# Mutations in a minibinder against a Pseudocercospora YCII-related protein

The target was a YCII-related domain-containing protein from Pseudocercospora, possibly a single domain of it.

Target sequence: MSESNTWLVQVTANPEKYDVIRTHGKAHLEYNKSLVDSGILILGGPTLVRQPDPNAGKGLEVAGYFAVLRVETEHQARKAISENPFSQHGLWDYESAFVAPFRCTMSSGGN

The site comprised helical residues (Ile21, Arg22, Gly25, Lys26, His28, Leu29, Glu30, Lys33, Asp37 and Phe86), the strand residues Pro46 and Tyr65, and loop residues (Gly57 to Leu60, Val62 and Trp92).

Starting binder: SSDTELVEVEVEVEDDDGDPPVKLTIYADIPPDQEDAFREALLELVRGYSREDREALLDNVFAQEELAMRVLRRLRQ

Predicted complex (target, then binder):
């Protein structure tokens, strides 16, 4: 079994572009599914301004996005995030993304 | 596994007599033999939401993804 490179990626969302979540949401899902199916996207989801209040509406206050990617190089990790429809339509500040080499040494309950 | 498209599941929720129903469309990776069960569970969950909450789902794919995961967890139980 060969070790594979993984990368932690975190982007912030531009609040002036939150309409992109509605207008390009399906494209984002399709892009992410293609990355899941190819083994590139291991873990992903929005980061939030705060945890949702269970007594309020069901909204998520999105601050950005977090992902763990399995690709060989940092450039490939940055390319994968930059090609996401949310990056292409200006929601994610992919040029300022935090990207770091990553190894998962502990995980609970995950399959 | 890698070649299946996302399944489109659509539910329509009546809110009250005067307002048009809210139509929710969820895209999720659902086994074909579970699509009807997924639709029924999704409808049961969203009937408990206010109209405002259902409309918020229309605008936020992340909320839709979270809801889809919640439905799939219920089907496994």
């Amino acid at each position: 079994m060969s070790e594979s490179n993984t990368w932690l990626v975190q982007v912030t969302a531009n609040p002036e572009k939150y309409d992109v979540i509605r207008t390009h949401g399906k494209a984002h899902l399709e892009y992410n599914k293609s990355l899941v199916d190819s083994g590139i996207l291991i873990l992903g989801g929005p980061t939030l301004v705060r945890q949702p209040d269970p007594n309020a509406g069901k909204g998520l206050e999105v601050a950005g996005y977090f992902a763990v990617l399995r690709v060989e190089t940092e450039h490939q990790a940055r390319k994968a995030i930059s090609e996401n429809p949310f990056s292409q339509h200006g929601l994610w500040d992919y040029e300022s993304a935090f990207v770091a080499p990553f190894r998962c040494t502990m995980s609970s309950g995950g399959n | 596994s890698s070649d299946t498209e996302l399944v489109e599941v659509e539910v329509e929720v009546e809110d009250d007599d005067g307002d048009p129903p809210v139509k929710l469309t969820i895209y999720a990776d659902i086994p074909p033999d579970q699509e009807d069960a997924f639709r029924e569970a999704l409808l049961e969950l969203v009937r408990g939401y206010s109209r405002e909450d259902r409309e918020a789902l229309l605008d936020n794919v992340f909320a839709q993804e979270e809801l889809a995961m919640r439905v799939l967890r219920r089907l496994r139980q």

This 77-residue minibinder met the target mainly through two strands, its second and third helices, and nearby loops. All structures and outcomes described here were computed, not measured. Each mutant was made from, and compared with, the baseline, meaning the best design up to that point. Mutations always refer to the binder.

## 1. Position 65

Aspartate in place of Glu65 was predicted to destabilize the complex. The glutamate, in the third helix, had rested against target Leu29, and the mutant could not be placed with confidence. Since the charge was unchanged, shorter reach or aspartate's weaker helix preference may have been responsible. The baseline was kept.

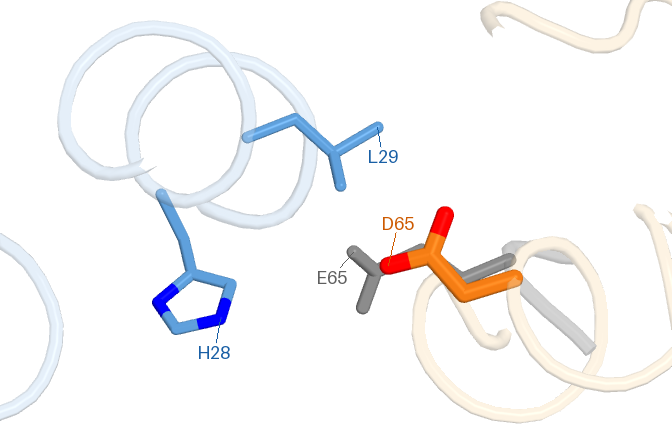
Aspartate in place of Glu65 near target His28 and Leu29, with the old side chain gray, the new one orange and target residues blue. Each close-up shows one of several predicted models, with close polar atoms joined by dashes; a bond that most other predictions lack is treated as absent in the text.

## 2. Positions 19, 27 and 52

With glycine in place of Asp19, tryptophan in place of Tyr27 and alanine in place of Glu52, the modelled interface improved. Tyr27, on the second strand, had lain against target Lys26, and the larger tryptophan also reached target Leu29. Positions 19 and 52 made no persistent contact before or after. Added nonpolar packing was a plausible explanation, but no mutation was tested alone. All three entered the baseline.

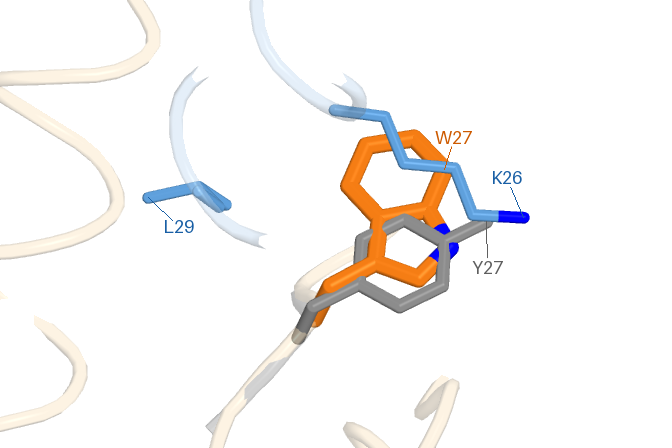
Tryptophan in place of Tyr27, with target Lys26 and Leu29.

## 3. Positions 5, 49 and 56

Aspartate in place of Glu5, together with arginine in place of both Tyr49 and Ala56, was predicted to impair binding. Arg56, in the second helix, hydrogen-bonded to the backbone of target Gly57 and leaned on target Lys58, while Arg49 found no lasting partner. However, Asp5 lay near the like charge of target Asp37, and binder Asp53 lost its contact with target Gly57. These costs may have outweighed the gains, and the mutant was dropped.

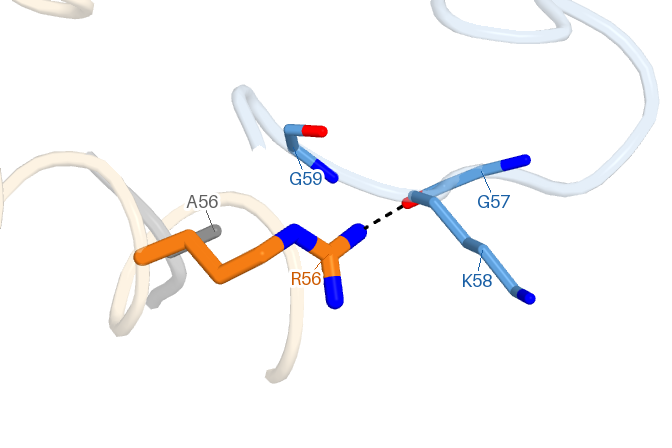
Arginine in place of Ala56, with target Gly57, Lys58 and Gly59.

## 4. Positions 29, 53 and 60

Histidine in place of Asp29, tyrosine in place of Asp53 and tryptophan in place of Asn60 were together predicted to destabilize the complex severely. No reliable arrangement emerged. In the baseline, which was retained, Asp29 formed a salt bridge with target Lys33, Asp53 touched target Gly57, and Asn60 hydrogen-bonded to the backbone of target Leu60. Larger rings may have disrupted any of these contacts.

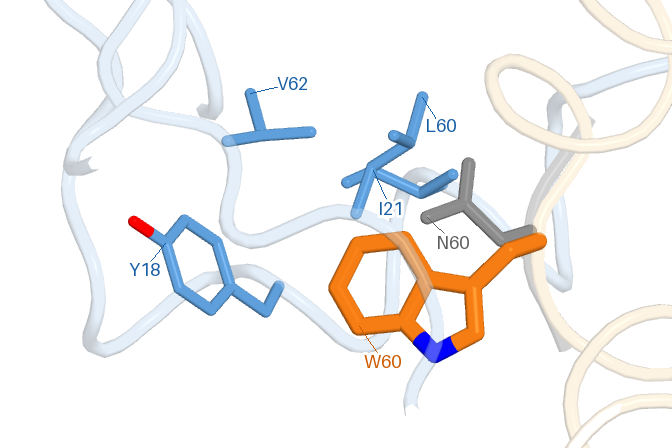
Tryptophan in place of Asn60, with target Tyr18, Ile21, Leu60 and Val62.

## 5. Position 6

The modelled interface deteriorated sharply with histidine in place of Leu6. This first-strand leucine had packed against target Leu29, Glu30 and Lys33, whereas the mutant's position was uncertain. A polar, flat ring was probably a poor match for the target leucine and the carbon stems of its charged neighbours. Leucine stayed.

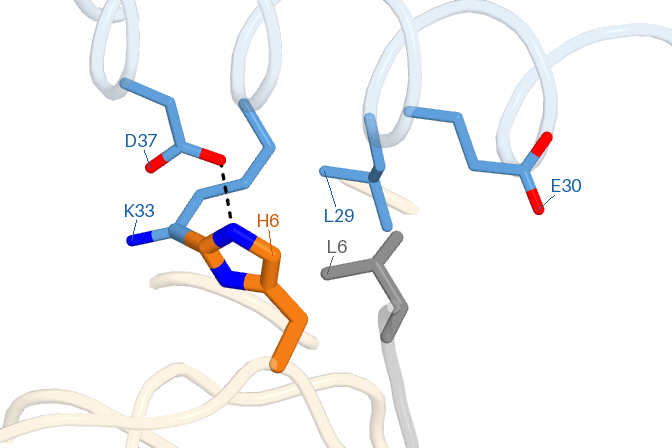
Histidine in place of Leu6, with target Leu29, Glu30, Lys33 and Asp37.

## 6. Position 62

Valine in place of Phe62 was predicted to impair binding greatly and was rejected. From the third helix, the phenylalanine had occupied a largely hydrophobic pocket formed by target Ile21, His28, Pro46, Val62, Tyr65 and Phe86. The mutant gave no dependable model of the complex. Valine, although nonpolar, was presumably too small to fill the space.

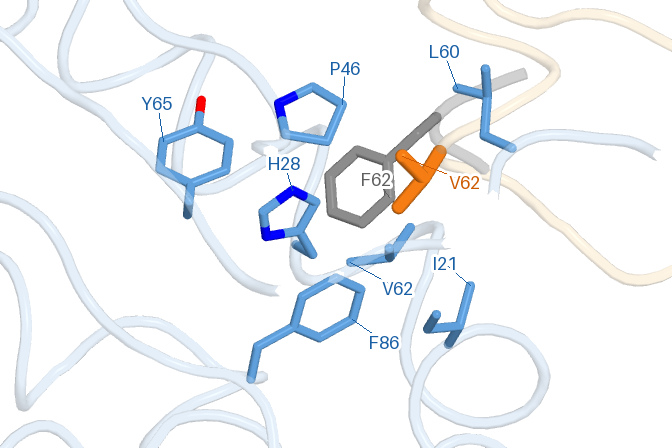
Valine in place of Phe62, with target Ile21, His28, Pro46, Val62, Tyr65 and Phe86.

## 7. Positions 5, 59 and 62

A mutant with leucine in place of Glu5, serine in place of Asp59 and arginine in place of Phe62 was predicted to destabilize the complex strongly. It could not be positioned reliably and was discarded. Glu5 and Asp59 had only grazed the target, so a charge introduced at the hydrophobic pocket was the likeliest cause, although it was not isolated.

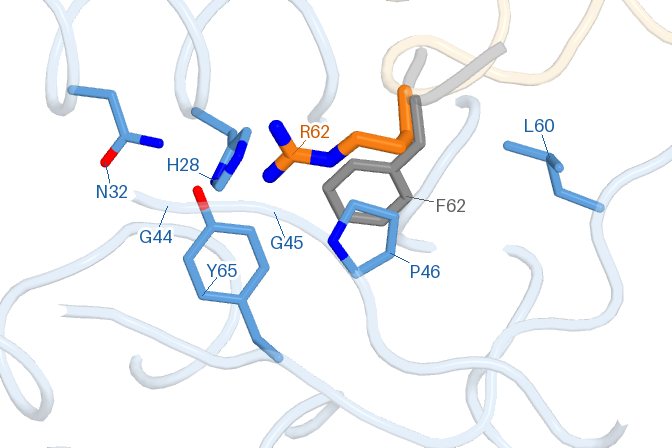
Arginine in place of Phe62, overlaid on the earlier design's pose, with target residues including His28, Pro46 and Tyr65.

## 8. Position 66

Lysine in place of Glu66 was predicted to impair binding. The third-helix glutamate had brushed target Leu60, and the lysine held no consistent contact. So small a loss explained little, although the charge reversal might have disturbed the binder's own electrostatics. Glutamate was retained.

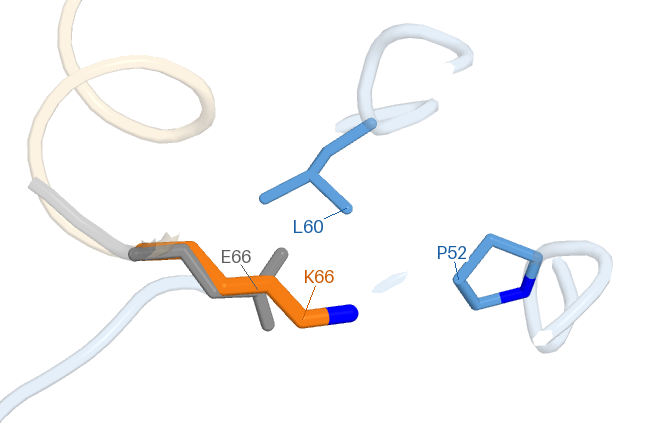
Lysine in place of Glu66, with target Pro52 and Leu60.

## 9. Position 35

Alanine in place of Glu35 was predicted to stabilize the complex. Neither residue, in the first helix, contacted the target persistently. Elsewhere, binder Thr4 gained a hydrogen bond to target Lys33, binder Asp53 formed a salt bridge with target Lys58, and binder Asp29 no longer lay near the like-charged target Asp37. Binder Leu6 lost its contact with target Lys33. The effect appeared indirect, perhaps through alanine's helix preference or the reduced negative charge. This mutant became the baseline.

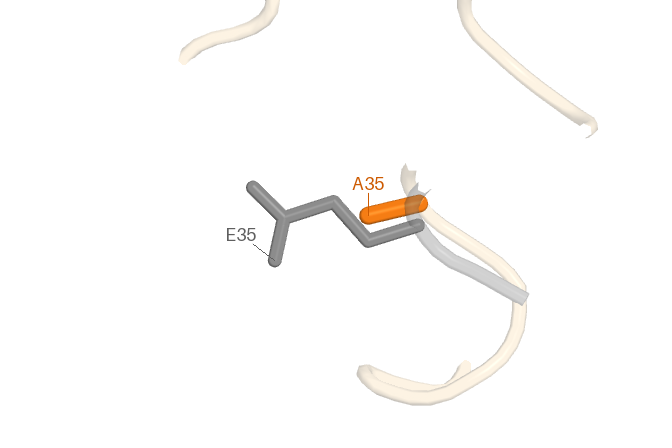
Alanine in place of Glu35, with no target residue close enough to be drawn.

## 10. Position 59

Glutamate in place of Asp59 left predicted binding essentially unchanged. The aspartate, in the second helix, had only skimmed target Ile21 and Arg22, whereas the longer glutamate formed a salt bridge with that arginine. Meanwhile, the bridge between binder Asp53 and target Lys58 disappeared. One ion pair may simply have offset the other, and the baseline stood.

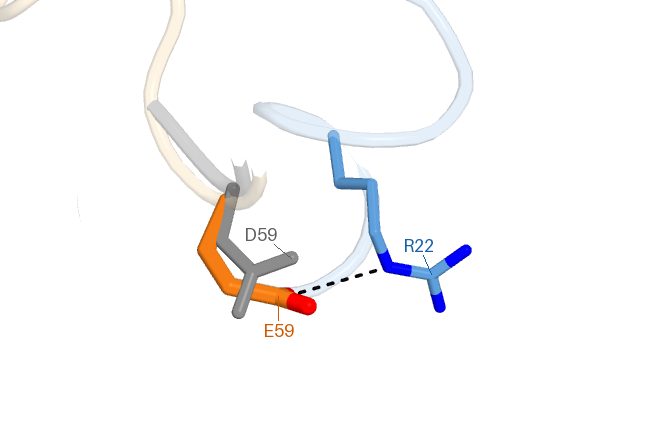
Glutamate in place of Asp59, with target Arg22.

## 11. Position 62

With methionine in place of Phe62, the modelled interface deteriorated. Methionine kept the pocket contacts except that with target His28. Binder Val61 also lost target Phe86, and binder Asp53 lost its salt bridge. A flexible nonpolar chain apparently filled the pocket less well than an aromatic ring, so phenylalanine remained.

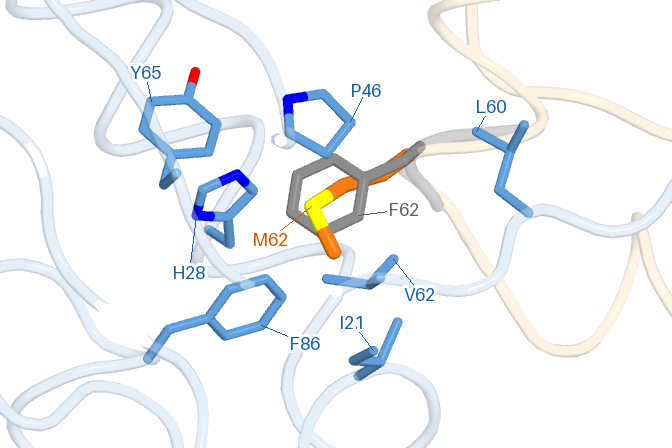
Methionine in place of Phe62, with target Ile21, His28, Pro46, Val62, Tyr65 and Phe86.

## 12. Positions 2, 6 and 61

Asparagine in place of Ser2, histidine in place of Leu6 and isoleucine in place of Val61 were predicted to impair binding severely, and none was kept. The mutant lacked a credible placement. Ser2 had been marginal, while Val61 had fitted against target Gly25, Leu29 and Phe86. Because His6 alone had already caused a large predicted loss, the result said little about the other two mutations.

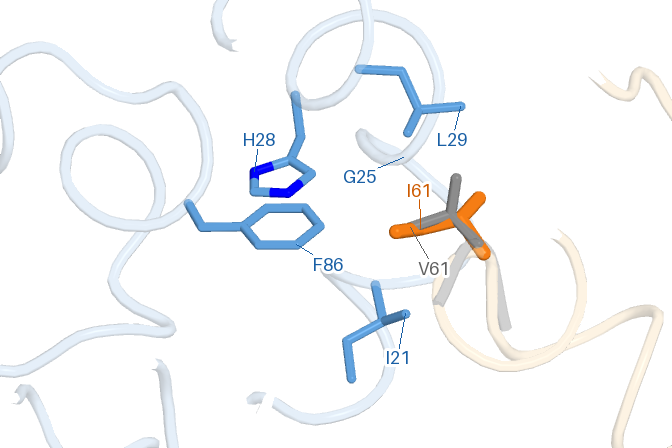
Isoleucine in place of Val61, with target Ile21, Gly25, His28, Leu29 and Phe86.

## 13. Positions 6, 53 and 63

Given alanine in place of Leu6, glutamate in place of Asp53 and phenylalanine in place of Ala63, the modelled interface deteriorated greatly. Ala6 touched target Lys33 but no longer Leu29 or Glu30. Glu53 lacked the aspartate's backbone hydrogen bond, packing and salt bridge with target Lys58. Binder Thr4 lost its hydrogen bonds to target Lys33, and binder Tyr49 its contact with target Lys58. Phe63 reached target Gly59, apparently too little to compensate. The individual effects could not be separated, and the mutant was set aside.

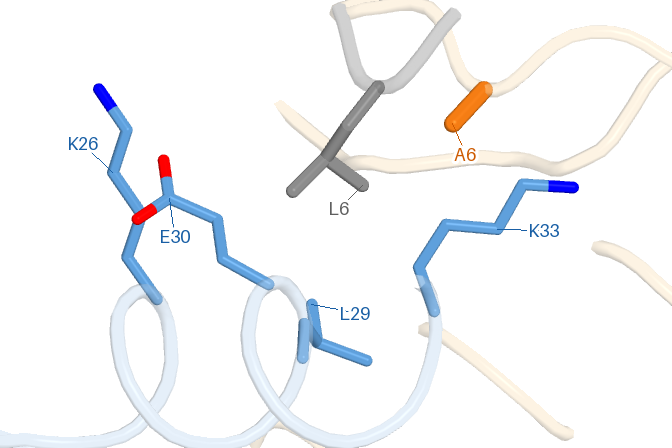
Alanine in place of Leu6, with target Lys26, Leu29, Glu30 and Lys33.

## 14. Positions 6, 65 and 66

Combining alanine in place of Leu6, leucine in place of Glu65 and tyrosine in place of Glu66 was predicted to destabilize the complex markedly. The binder's location was unresolved. Both Leu6 and Glu65 had covered target Leu29, so altering them together may have undermined that patch, though Tyr66 could also have contributed. The baseline was unchanged.

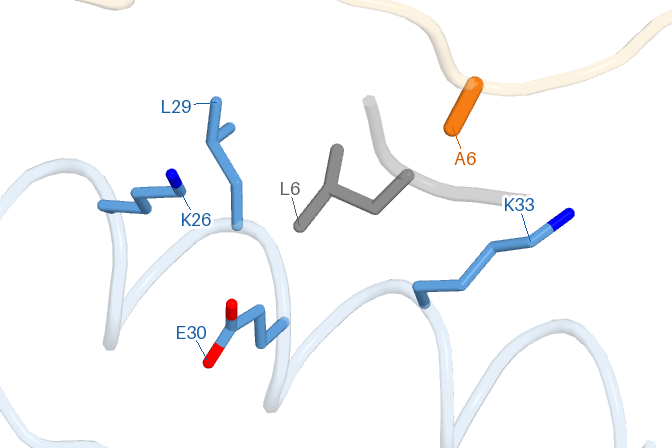
Alanine in place of Leu6, shown beside target Lys26, Leu29, Glu30 and Lys33.

## 15. Position 62

Asparagine in place of Phe62 was predicted to impair binding greatly. It hydrogen-bonded to target His28 and touched target Pro46, but left the rest of the pocket uncontacted, and binder Val61 lost target Phe86. The polar bond evidently did not replace the ring's hydrophobic packing. The mutation was not adopted.

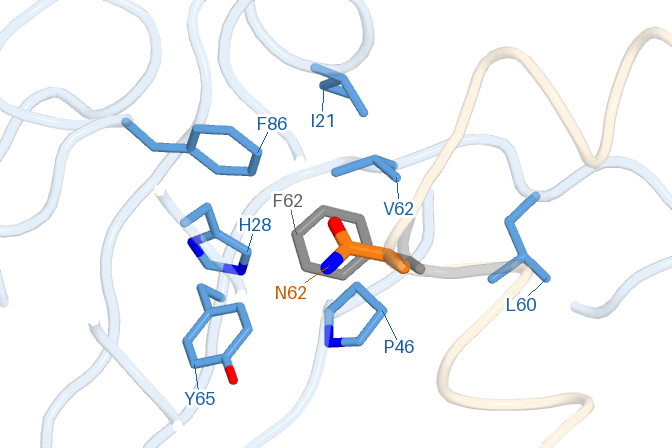
Asparagine in place of Phe62, with target Ile21, His28, Pro46, Val62, Tyr65 and Phe86.

## 16. Position 63

Methionine in place of Ala63 was predicted to improve binding. The third-helix alanine had scarcely reached target Leu60, whereas methionine lay along target Lys58, Gly59 and Leu60. Binder Asp59 also settled against target Arg22. The long, flexible side chain probably conformed to the loop well enough to outweigh two losses: the Asp53 salt bridge and the contact of binder Val61 with target Phe86. Met63 joined the baseline.

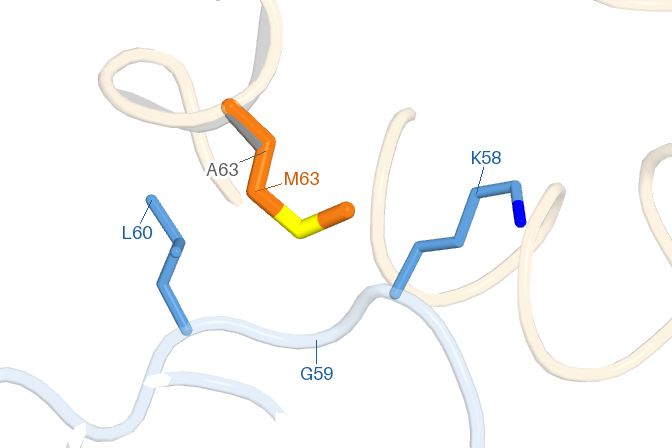
Methionine in place of Ala63, with target Lys58, Gly59 and Leu60.

## 17. Position 62

The modelled interface deteriorated drastically with proline in place of Phe62, and no trustworthy complex was obtained. Proline was probably too small for the pocket and, lacking a backbone amide hydrogen, may also have distorted the third helix. It was not carried forward.

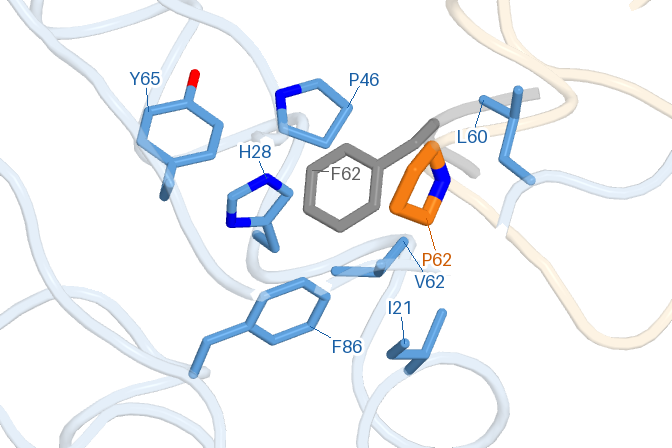
Proline in place of Phe62, with target Ile21, His28, Pro46, Val62, Tyr65 and Phe86.

## 18. Position 62

Tyrosine in place of Phe62 made little difference to predicted binding. It kept the pocket contacts apart from target Ile21 and added a hydrogen bond to target His28. Binder Asn60 traded packing on target Ile21 for a bond to the backbone of target Leu60, and binder Asp59 lost target Arg22. The preserved ring likely explained the tolerance. Phenylalanine was kept.

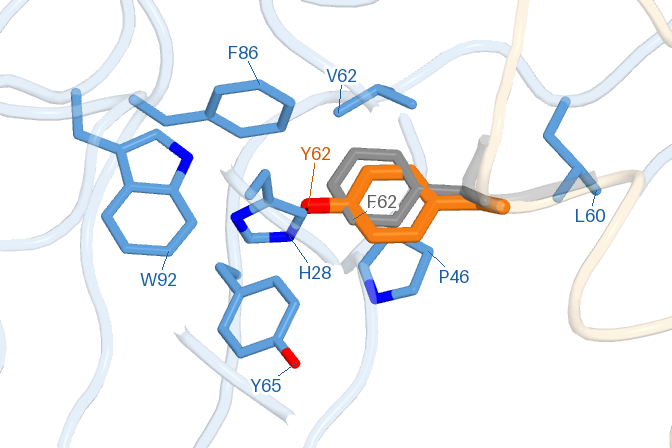
Tyrosine in place of Phe62, with target His28, Pro46, Leu60, Val62, Tyr65, Phe86 and Trp92.

## Final design and interface preferences

The best design was mutant 16, which carried Gly19, Trp27, Ala35, Ala52 and Met63. Its interface was modelled with confidence, and it was predicted to bind far better than the starting design.

Final binder: SSDTELVEVEVEVEDDDGGPPVKLTIWADIPPDQADAFREALLELVRGYSRADREALLDNVFMQEELAMRVLRRLRQ

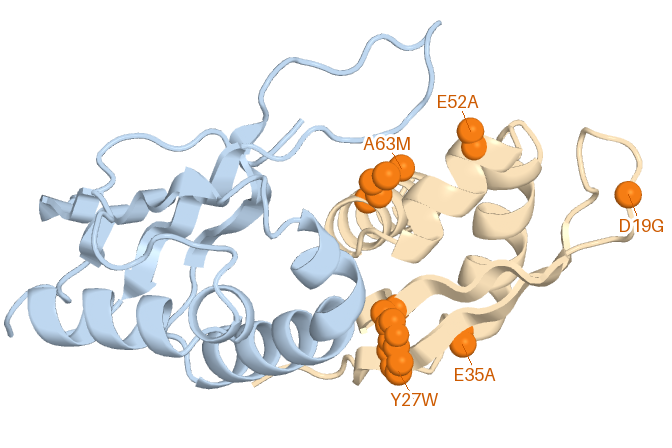
The final complex, with the target pale blue, the binder pale orange and side chains that differ from the start as orange spheres.

The predictions favored an aromatic ring, phenylalanine or tyrosine, at binder position 62, in the pocket bounded by target His28, Pro46, Tyr65 and Phe86. They also favored packing around target Leu29, supplied by binder Leu6, Trp27, Val61 and Glu65, although Trp27 and Val61 were never assessed singly. Methionine suited position 63, against the target loop from Lys58 to Leu60. Polar contacts completed the interface, with binder Thr4 and Asp29 engaging target Lys33 and binder Asp53 engaging target Lys58. Away from the interface, alanine was preferred to glutamate at position 35.

The predictions disfavored small or nonaromatic residues at binder position 62, histidine at 6, aspartate at 65 and lysine at 66. An added hydrogen bond or salt bridge brought no predicted benefit in itself when other contacts were lost.